# Edits to a nanobody designed against a Pam3 gp18 domain protein

The target was a cyanophage baseplate Pam3 plug gp18 domain-containing protein from Alcaligenaceae.

Target sequence: MIEITLKAGSANAHQRFTQRLGDNLLEFRVNYLAYQEVPLWVLDIYRDGAPVALGLGLNSGAVMTEGYNLPDDIGRLIFVGAEATLDNLGKDNHLVWLPA

Starting nanobody sequence: QVQLVESGGGLVQAGGSLKVSCAASGRTSSIIYMAWFRQAPGKEREFVSGIFSSGRAFYADSVKGRFTISRDNTKNTVSLQMDSLKPEDTAVYYCAALVPRDPDYPSGPLERYWGQGTQVTVSS

Computed backbone of the complex, before any changes:
Amino acid sequence: MIEITLKAGSANAHQRFTQRLGDNLLEFRVNYLAYQEVPLWVLDIYRDGAPVALGLGLNSGAVMTEGYNLPDDIGRLIFVGAEATLDNLGKDNHLVWLPA
Amino acid sequence: QVQLVESGGGLVQAGGSLKVSCAASGRTSSIIYMAWFRQAPGKEREFVSGIFSSGRAFYADSVKGRFTISRDNTKNTVSLQMDSLKPEDTAVYYCAALVPRDPDYPSGPLERYWGQGTQVTVSS
């Protein structure tokens, strides 16, 4: 189990980083989409420049925890905690990876 | 089909302590995550604390240092020890569990279950 560090605030509204998950070295792209009807954080994941998972909403809702199964036995991402806002991402909520 | 039953709620004075517990029954061997949420009158339900089957725990900022979550995987029970209670902690406390929808596909979609809640009232 690994917690994937996310950074909040407008300065980090378009953040990207690499993260090793088991034997996979992945690029995470995390973007805050401010101009939608309901603004939200969205996650895109790449491996060697090829998409692994695109458009994953980091939306826990007031009463919901989201989980995403990744392909190729990479495992599962679970987003837990408080509903994500621009300023609380990674502070009151947590992106967690569980191996396959 | 998991059933969650909360217990241990009650009335306590500000500065006091209380422990709430949640017992899971049914298909409990696949529960990945258990959490406490709370809802005060006229407010949205909010996250309080959660714990994975590994023992990794998370807390809302408003309760960090005052609340401690613990889990007994053999009894499928999660507990929330609440210390230094404030009137602002008054709410119905709900237990939640996150479980694979299909036991034959544990890496498949997850489903969330709720308990009925237990009232915690903190008087000044």

All structures and effects on binding described here are a prediction model's estimates, presumably reasonable but never measured.

## Design 1

With p.Tyr33Val + p.Gly108Asn, computed binding went down sharply. In the starting nanobody, Tyr33 of CDR1 rested against target Val80, and the backbone of Gly108 in CDR3 hydrogen-bonded to target Arg76. The variant could not be placed reliably on the target. Valine may have been too short to replace the ring, or asparagine may have distorted the loop. The starting sequence remained the template, the design on which further edits were made.

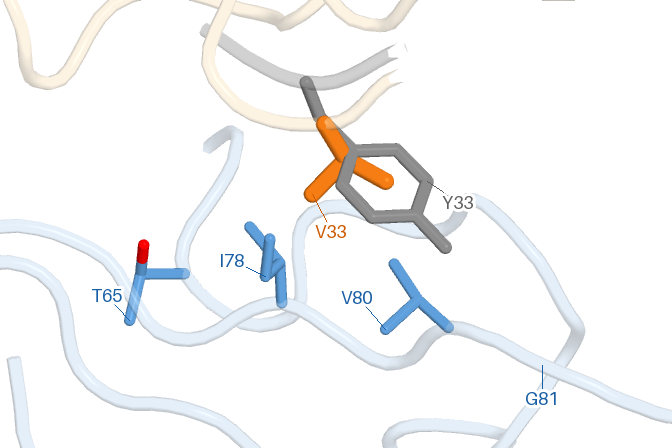
The p.Tyr33Val edit, with the old side chain in gray, the new one in orange, and target Thr65, Ile78, Val80 and Gly81 in blue. Only one of the repeated predictions is pictured each time, with dashes for its possible hydrogen bonds; the text counts only contacts that most of the models share.

## Design 2

The pair p.Phe58Leu + p.Ser107Asp was predicted to impair binding and was dropped. In CDR2, Phe58 had touched target His94 and Val96, whereas leucine reached only His94. In CDR3, Asp107 kept serine's backbone hydrogen bonds to target Asn69 and Arg76 and added a salt bridge to the latter. Elsewhere, binder Phe52 lost target Val80, and binder Leu110 lost target Ile78. The lost nonpolar contact may have outweighed the new charge pair.

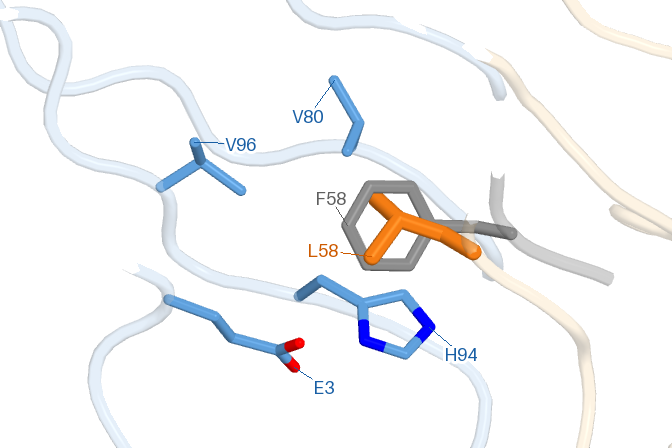
The p.Phe58Leu edit beside target Glu3, Val80, His94 and Val96.

## Design 3

Predicted affinity was essentially unchanged by p.Pro106Gln + p.Ser107Leu, and the template was kept. In CDR3, Gln106 made the same backbone hydrogen bond to target Arg76 as proline had. Binder Leu107 gave up the backbone bonds to target Asn69 and Arg76 and leaned on target Ala100 instead, possibly an even trade of polar for nonpolar contact.

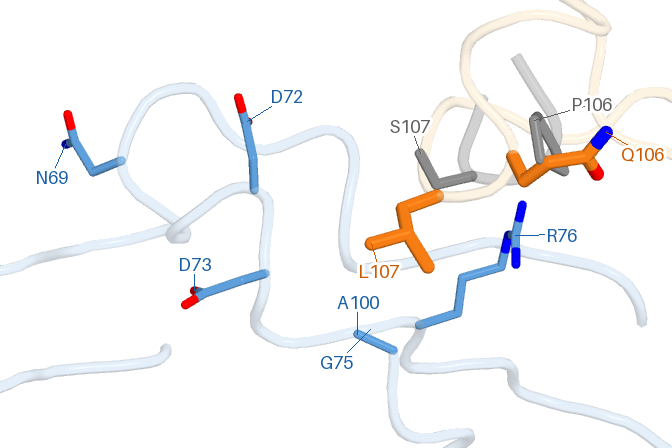
The p.Pro106Gln + p.Ser107Leu edits with target Asn69, Asp73, Arg76 and Ala100.

## Design 4

The design carrying p.Phe58Tyr + p.Ser107Arg scored above the template and replaced it. Binder Tyr58 stayed against target His94 and, with a hydroxyl that phenylalanine lacks, now touched and hydrogen-bonded to target Glu3, although the Val96 contact lapsed. Binder Arg107 retained the backbone bonds to target Asn69 and Arg76, while its long, positive side chain formed a salt bridge with target Asp73 and met Ala100. Framework Phe37 also gained contact with target Ala62 and Val63. Either edit could have supplied the benefit.

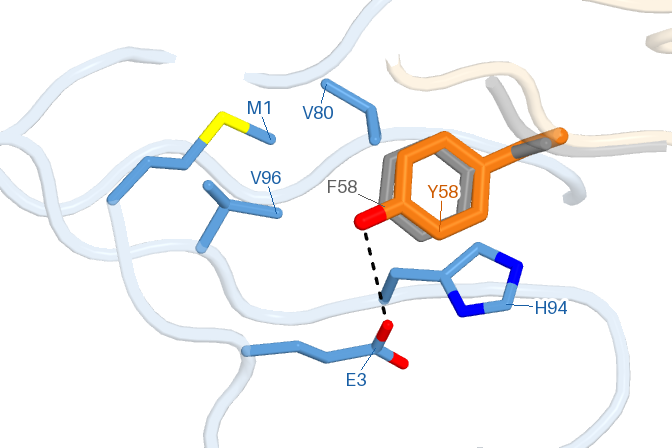
The p.Phe58Tyr edit among target Met1, Glu3, Val80, His94 and Val96.

## Design 5

Predicted affinity increased with p.Ser54Asn + p.Arg107Ser, and both edits entered the template. In CDR2, Ser54 had only grazed target Met1, and the longer asparagine settled against it. Restoring binder Ser107 removed the links to target Asn69, Asp73 and Ala100 but preserved the backbone bond to Arg76. Binder Phe52, Tyr58 and Arg112 gained contacts with target Leu98, Val80 and Glu66, respectively, while framework Phe47 lost target Ala82. The salt bridge to target Asp73 thus appeared dispensable.

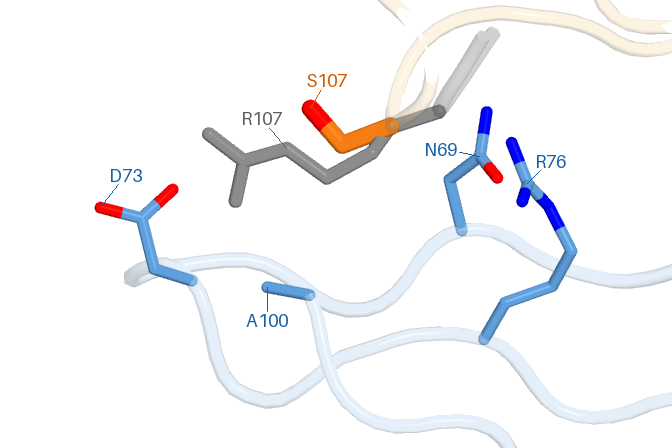
The p.Arg107Ser edit near target Asn69, Asp73, Arg76 and Ala100.

## Design 6

The predicted effect of p.Ile32Val + p.Phe52Arg was strongly negative, so the template stood. Ile32 in CDR1 had made only glancing contact with target Arg76, Ile78 and Leu98, while Phe52 in CDR2 had covered the nonpolar target residues Met1, Val80, Val96 and Leu98. No dependable complex emerged, leaving it unclear whether the shorter side chain, the new charge or their combination was responsible.

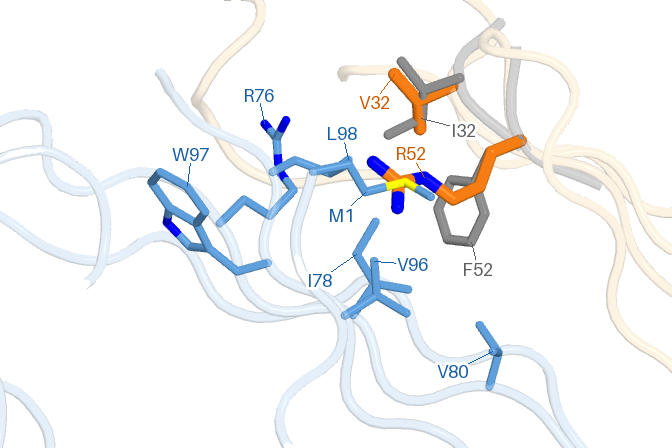
The p.Ile32Val + p.Phe52Arg variant laid onto the template's pose, with target Met1, Arg76, Ile78, Val80, Val96 and Leu98.

## Design 7

Combining p.Phe52Leu + p.Pro109Thr gave a design that scored far below the template and was discarded. Binder Phe52 had occupied the nonpolar patch around target Val80 and Val96, and Pro109 in CDR3 had just brushed target Asn69. The variant's placement was uncertain. Leucine may have fitted the patch poorly, or the loss of proline's rigid ring may have loosened CDR3.

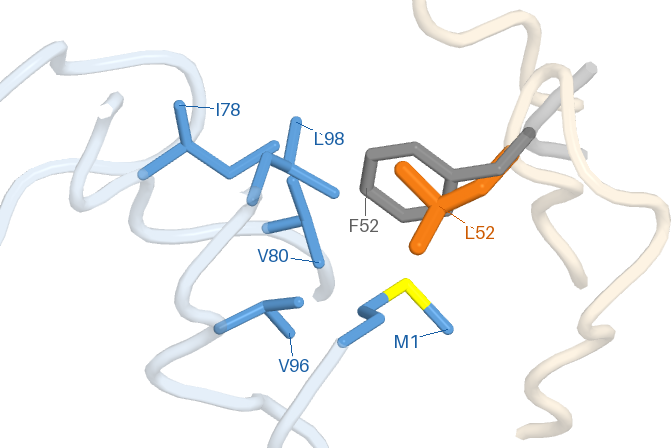
The p.Phe52Leu edit with target Met1, Ile78, Val80, Val96 and Leu98.

## Design 8

After p.Tyr33Ser + p.Ala97Pro, predicted affinity decreased greatly, and neither edit was kept. Binder Tyr33 had lain against target Met64 and Val80, whereas Ala97, at the base of CDR3, scarcely reached Met64. The model found no convincing arrangement for the variant. Serine probably could not fill the ring's space, and proline, which lacks a backbone amide hydrogen, may have disturbed the strand leading into CDR3.

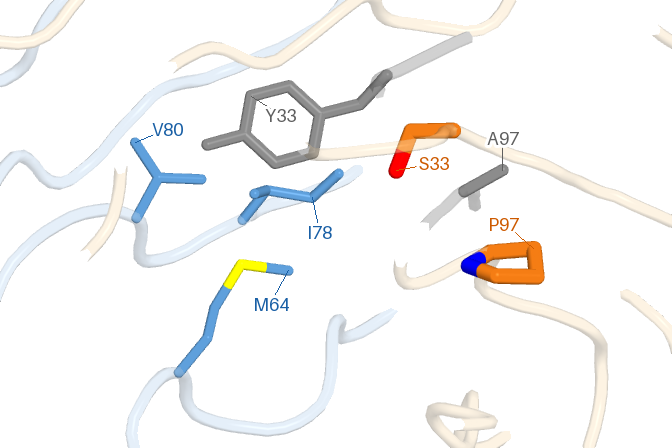
The p.Tyr33Ser + p.Ala97Pro edits beside target Met64, Ile78 and Val80.

## Design 9

Computed binding went down with p.Leu98Ile + p.Ser107Ala, leaving the template unchanged. In CDR3, the binder's Leu98 had contacted target Met64 and Ile78, but isoleucine met Thr65 instead. Binder Ala107 preserved the backbone bond to target Arg76. Although binder Ile32 gained the target's Leu98, binder Tyr33, Phe52 and Tyr58 lost target Met64, Leu98 and Val96, respectively. Isoleucine branches closer to the backbone and may have unsettled the surrounding fit, though its effect was not isolated.

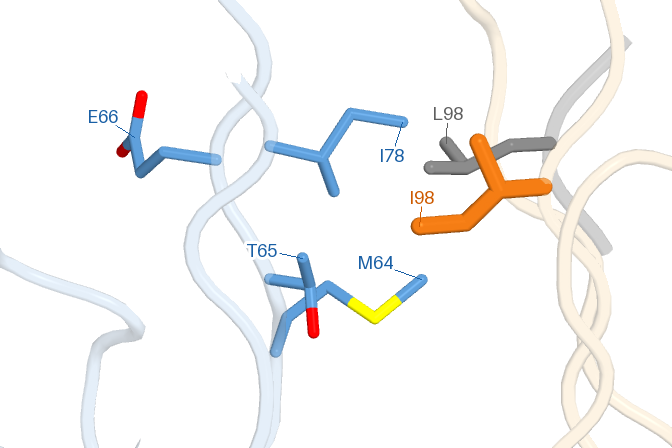
The binder's p.Leu98Ile edit near target Met64, Thr65, Glu66 and Ile78.

## Design 10

The edits p.Phe52Arg + p.Ala57Thr were predicted to improve binding, and this design became the template. Binder Arg52 kept the contact with target Val80 but exchanged Met1, Val96 and Leu98 for a salt bridge with Glu3. Arginine's nonpolar stem and charged tip plausibly suited this boundary between hydrophobic and acidic surface. Position 57 in CDR2 made no consistent target contact as either residue.

Elsewhere, binder Tyr33 gained a hydrogen bond to the backbone of target Gly81, and binder Phe47 regained target Ala82. Binder Ile32 took over target Met1 from binder Asn54 and Arg56, and binder Glu44 no longer lay near the like-charged target Glu83. Since Arg52 also appeared in design 6, that loss may have come from p.Ile32Val, or arginine may have needed Thr57 alongside it.

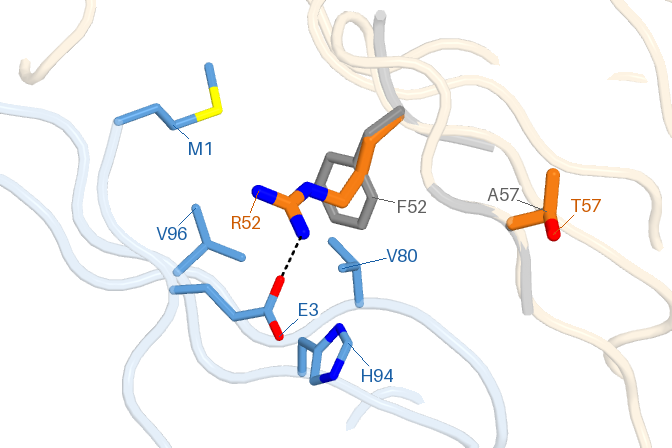
The p.Phe52Arg + p.Ala57Thr edits, with the previous binder laid onto the new pose, near target Met1, Glu3, Val80, His94 and Val96.

## Design 11

For p.Tyr33Phe + p.Tyr58Phe, the predicted effect was large and negative, and the template was retained. Binder Tyr33 had touched target Met64 and Val80 and hydrogen-bonded to the Gly81 backbone. Binder Tyr58 had nestled among target Val80, Gly81, Asp92, Asn93 and His94, hydrogen-bonding to the last. Removing only the two hydroxyls left no trustworthy pose, suggesting that at least one of these bonds was important.

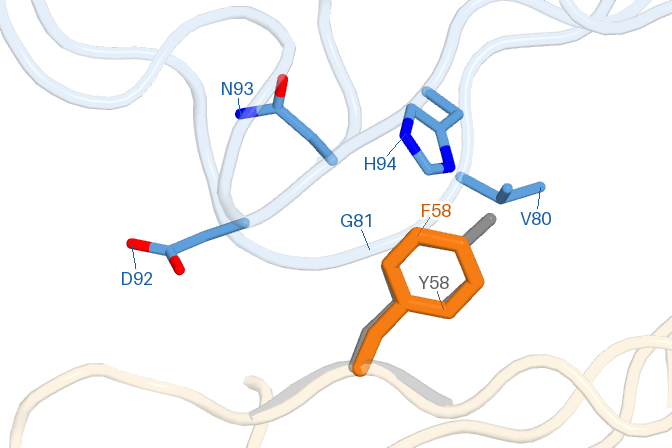
The p.Tyr58Phe edit superimposed on the template's pose, with target Val80, Gly81, Asp92, Asn93 and His94.

## Design 12

The reversions p.Arg52Phe + p.Tyr58Phe scored far below the template and were not adopted. In a shifted pose, binder Phe52 recovered target Met1, Val96 and Leu98 but lacked the Glu3 salt bridge. Binder Phe58 touched only target His94 and Val96, without a hydrogen bond. Binder Asn54 and Arg56 returned to target Met1, and the backbone of binder Asp61 bonded to target Asp92. However, binder Ile32 and Arg56 lost target Met1 and His94, respectively, and binder Tyr33 lost its bond to target Gly81. The new contacts apparently did not compensate for those surrendered.

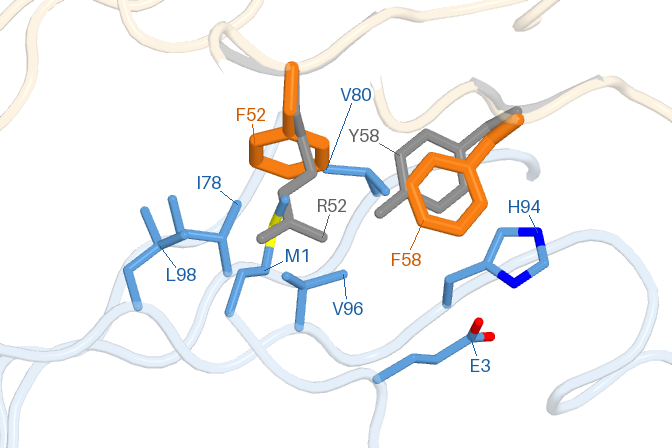
The p.Arg52Phe + p.Tyr58Phe edits, with the template laid onto the new pose, near target Met1, Glu3, Val80, His94, Val96 and Leu98.

## Design 13

Predicted affinity decreased steeply with p.Tyr33Phe + p.Arg52Phe, so the template stayed. The pose shifted, and binder Phe33 kept target Met64 and Val80 but not the bond to Gly81. Binder Phe52 traded target Glu3 and Val80 for Met1, Val96 and Leu98. Among other rearrangements, binder Tyr58 left target Val80, and binder Glu44 again approached target Glu83. Together with design 12, this suggested that the polar contacts helped set the nanobody's orientation.

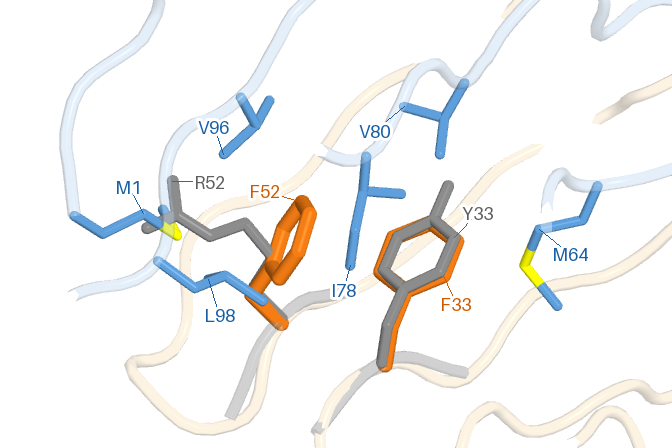
The p.Tyr33Phe + p.Arg52Phe edits, with the template laid onto the new pose, near target Met1, Met64, Val80, Val96 and Leu98.

## Design 14

Together, p.Tyr33Ser + p.Arg56Leu were predicted to impair binding severely and were set aside. In CDR2, Arg56 had formed a salt bridge with target Glu3 and lain along His94. Leucine could not supply that charge, and binder Ser33 was probably too short to span target Met64, Val80 and Gly81 as tyrosine had. Either loss could have mattered, but the modelled complex was too uncertain to interpret.

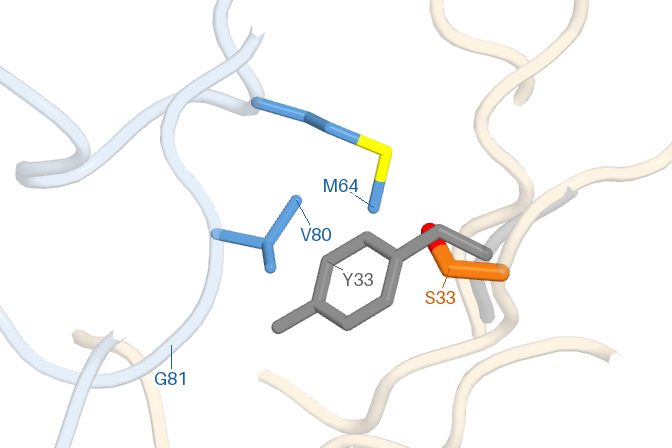
The p.Tyr33Ser edit superimposed on the template's pose, with target Met64, Val80 and Gly81.

## Design 15

With p.Tyr58Ser + p.Arg112Leu, computed binding went far down, and the template was unchanged. Arg112 in CDR3 had touched target Met64 and Glu66, hydrogen-bonding to the backbone of the former and pairing with the charge of the latter. No reliable pose was obtained. A leucine side chain can make neither polar interaction, and binder Ser58 presumably vacated much of tyrosine's site between target Val80 and His94.

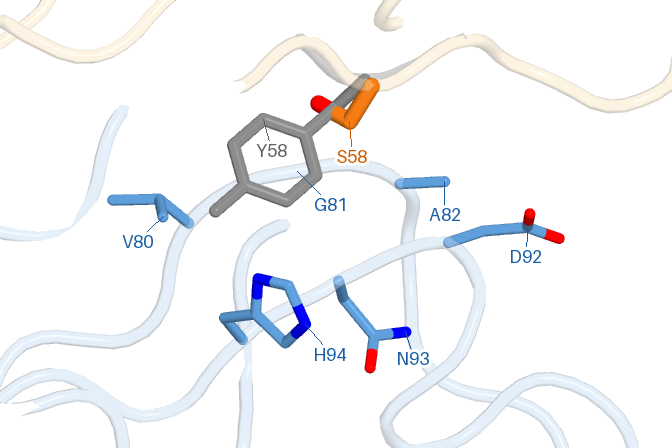
The p.Tyr58Ser edit laid onto the template's pose, with target Val80, Gly81, Ala82, Asp92, Asn93 and His94.

## Design 16

The design with p.Tyr33Val + p.Ala97Phe scored far below the template and was not carried forward. Its position on the target was unresolved. Valine lacked both the ring with which binder Tyr33 met target Met64 and Val80 and the hydroxyl that reached Gly81. Binder Ala97 had only skimmed target Met64, and a bulky ring there may have crowded its neighbours.

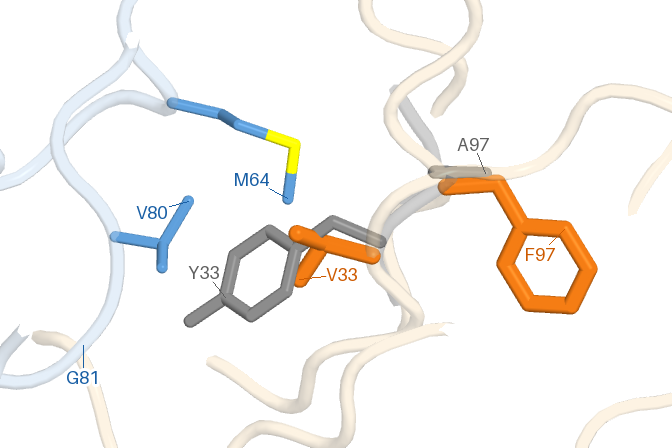
The p.Tyr33Val + p.Ala97Phe variant laid onto the template's pose, with target Met64, Val80 and Gly81.

## Design 17

The predicted effect of p.Tyr58Trp + p.Gly108Ala was strongly negative, and both edits were rejected. The model could not settle on a complex. Tryptophan is larger than tyrosine and may not have reproduced binder Tyr58's fit and hydrogen bond at target His94. Alanine may also have disfavored the backbone shape that let binder Gly108 bond to target Arg76.

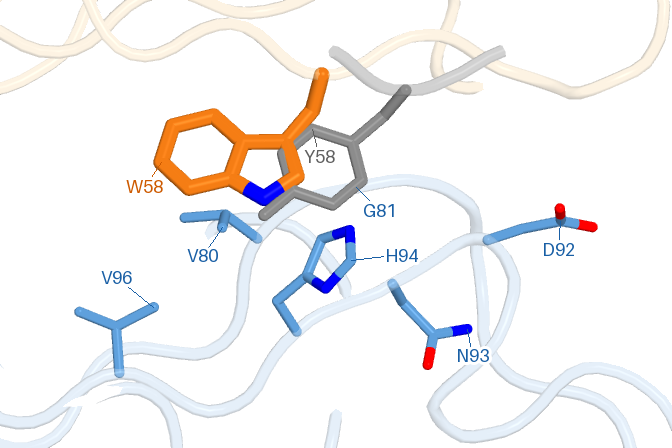
The p.Tyr58Trp edit among target Val80, Gly81, Asp92, Asn93, His94 and Val96.

## The resulting design and the target's preferences

Design 10 was the best overall, scoring far above the starting nanobody with a confidently predicted interface. It carried p.Phe52Arg + p.Ser54Asn + p.Ala57Thr + p.Phe58Tyr, numbered sequentially along the chain as throughout, rather than by an antibody scheme.

Final sequence: QVQLVESGGGLVQAGGSLKVSCAASGRTSSIIYMAWFRQAPGKEREFVSGIRSNGRTYYADSVKGRFTISRDNTKNTVSLQMDSLKPEDTAVYYCAALVPRDPDYPSGPLERYWGQGTQVTVSS

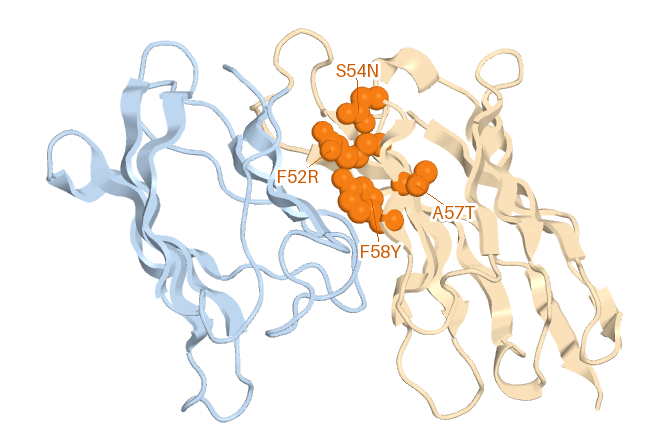
The whole final complex, with the target in pale blue, the binder in pale orange and side chains that differ from the start as orange spheres.

The predictions favor a binder that covers the nonpolar surface around target Met64 and Val80 and secures it with polar contacts. Tyrosine is preferred at binder positions 33 and 58, providing rings for packing and hydrogen bonds to target Gly81 and His94. Arginine suits binder positions 52 and 56, facing target Glu3, and position 112, facing target Glu66. Binder Ile32, Phe37, Phe47, Leu98 and Leu110 supply further nonpolar contact, and framework Lys64 pairs with target Asp92. Binder Ser107 and Gly108 hold target Arg76 through their backbones, which may explain why position 107 accepted quite different side chains.

The predictions argue against shrinking either tyrosine, removing their hydroxyls, enlarging binder Tyr58 or Gly108, or exchanging the interface arginines for hydrophobic residues. Because the edits came in pairs, each single-position preference remains an inference, but overall the model favors side chains that combine packing with a hydrogen bond or salt bridge over those that offer only hydrophobic surface.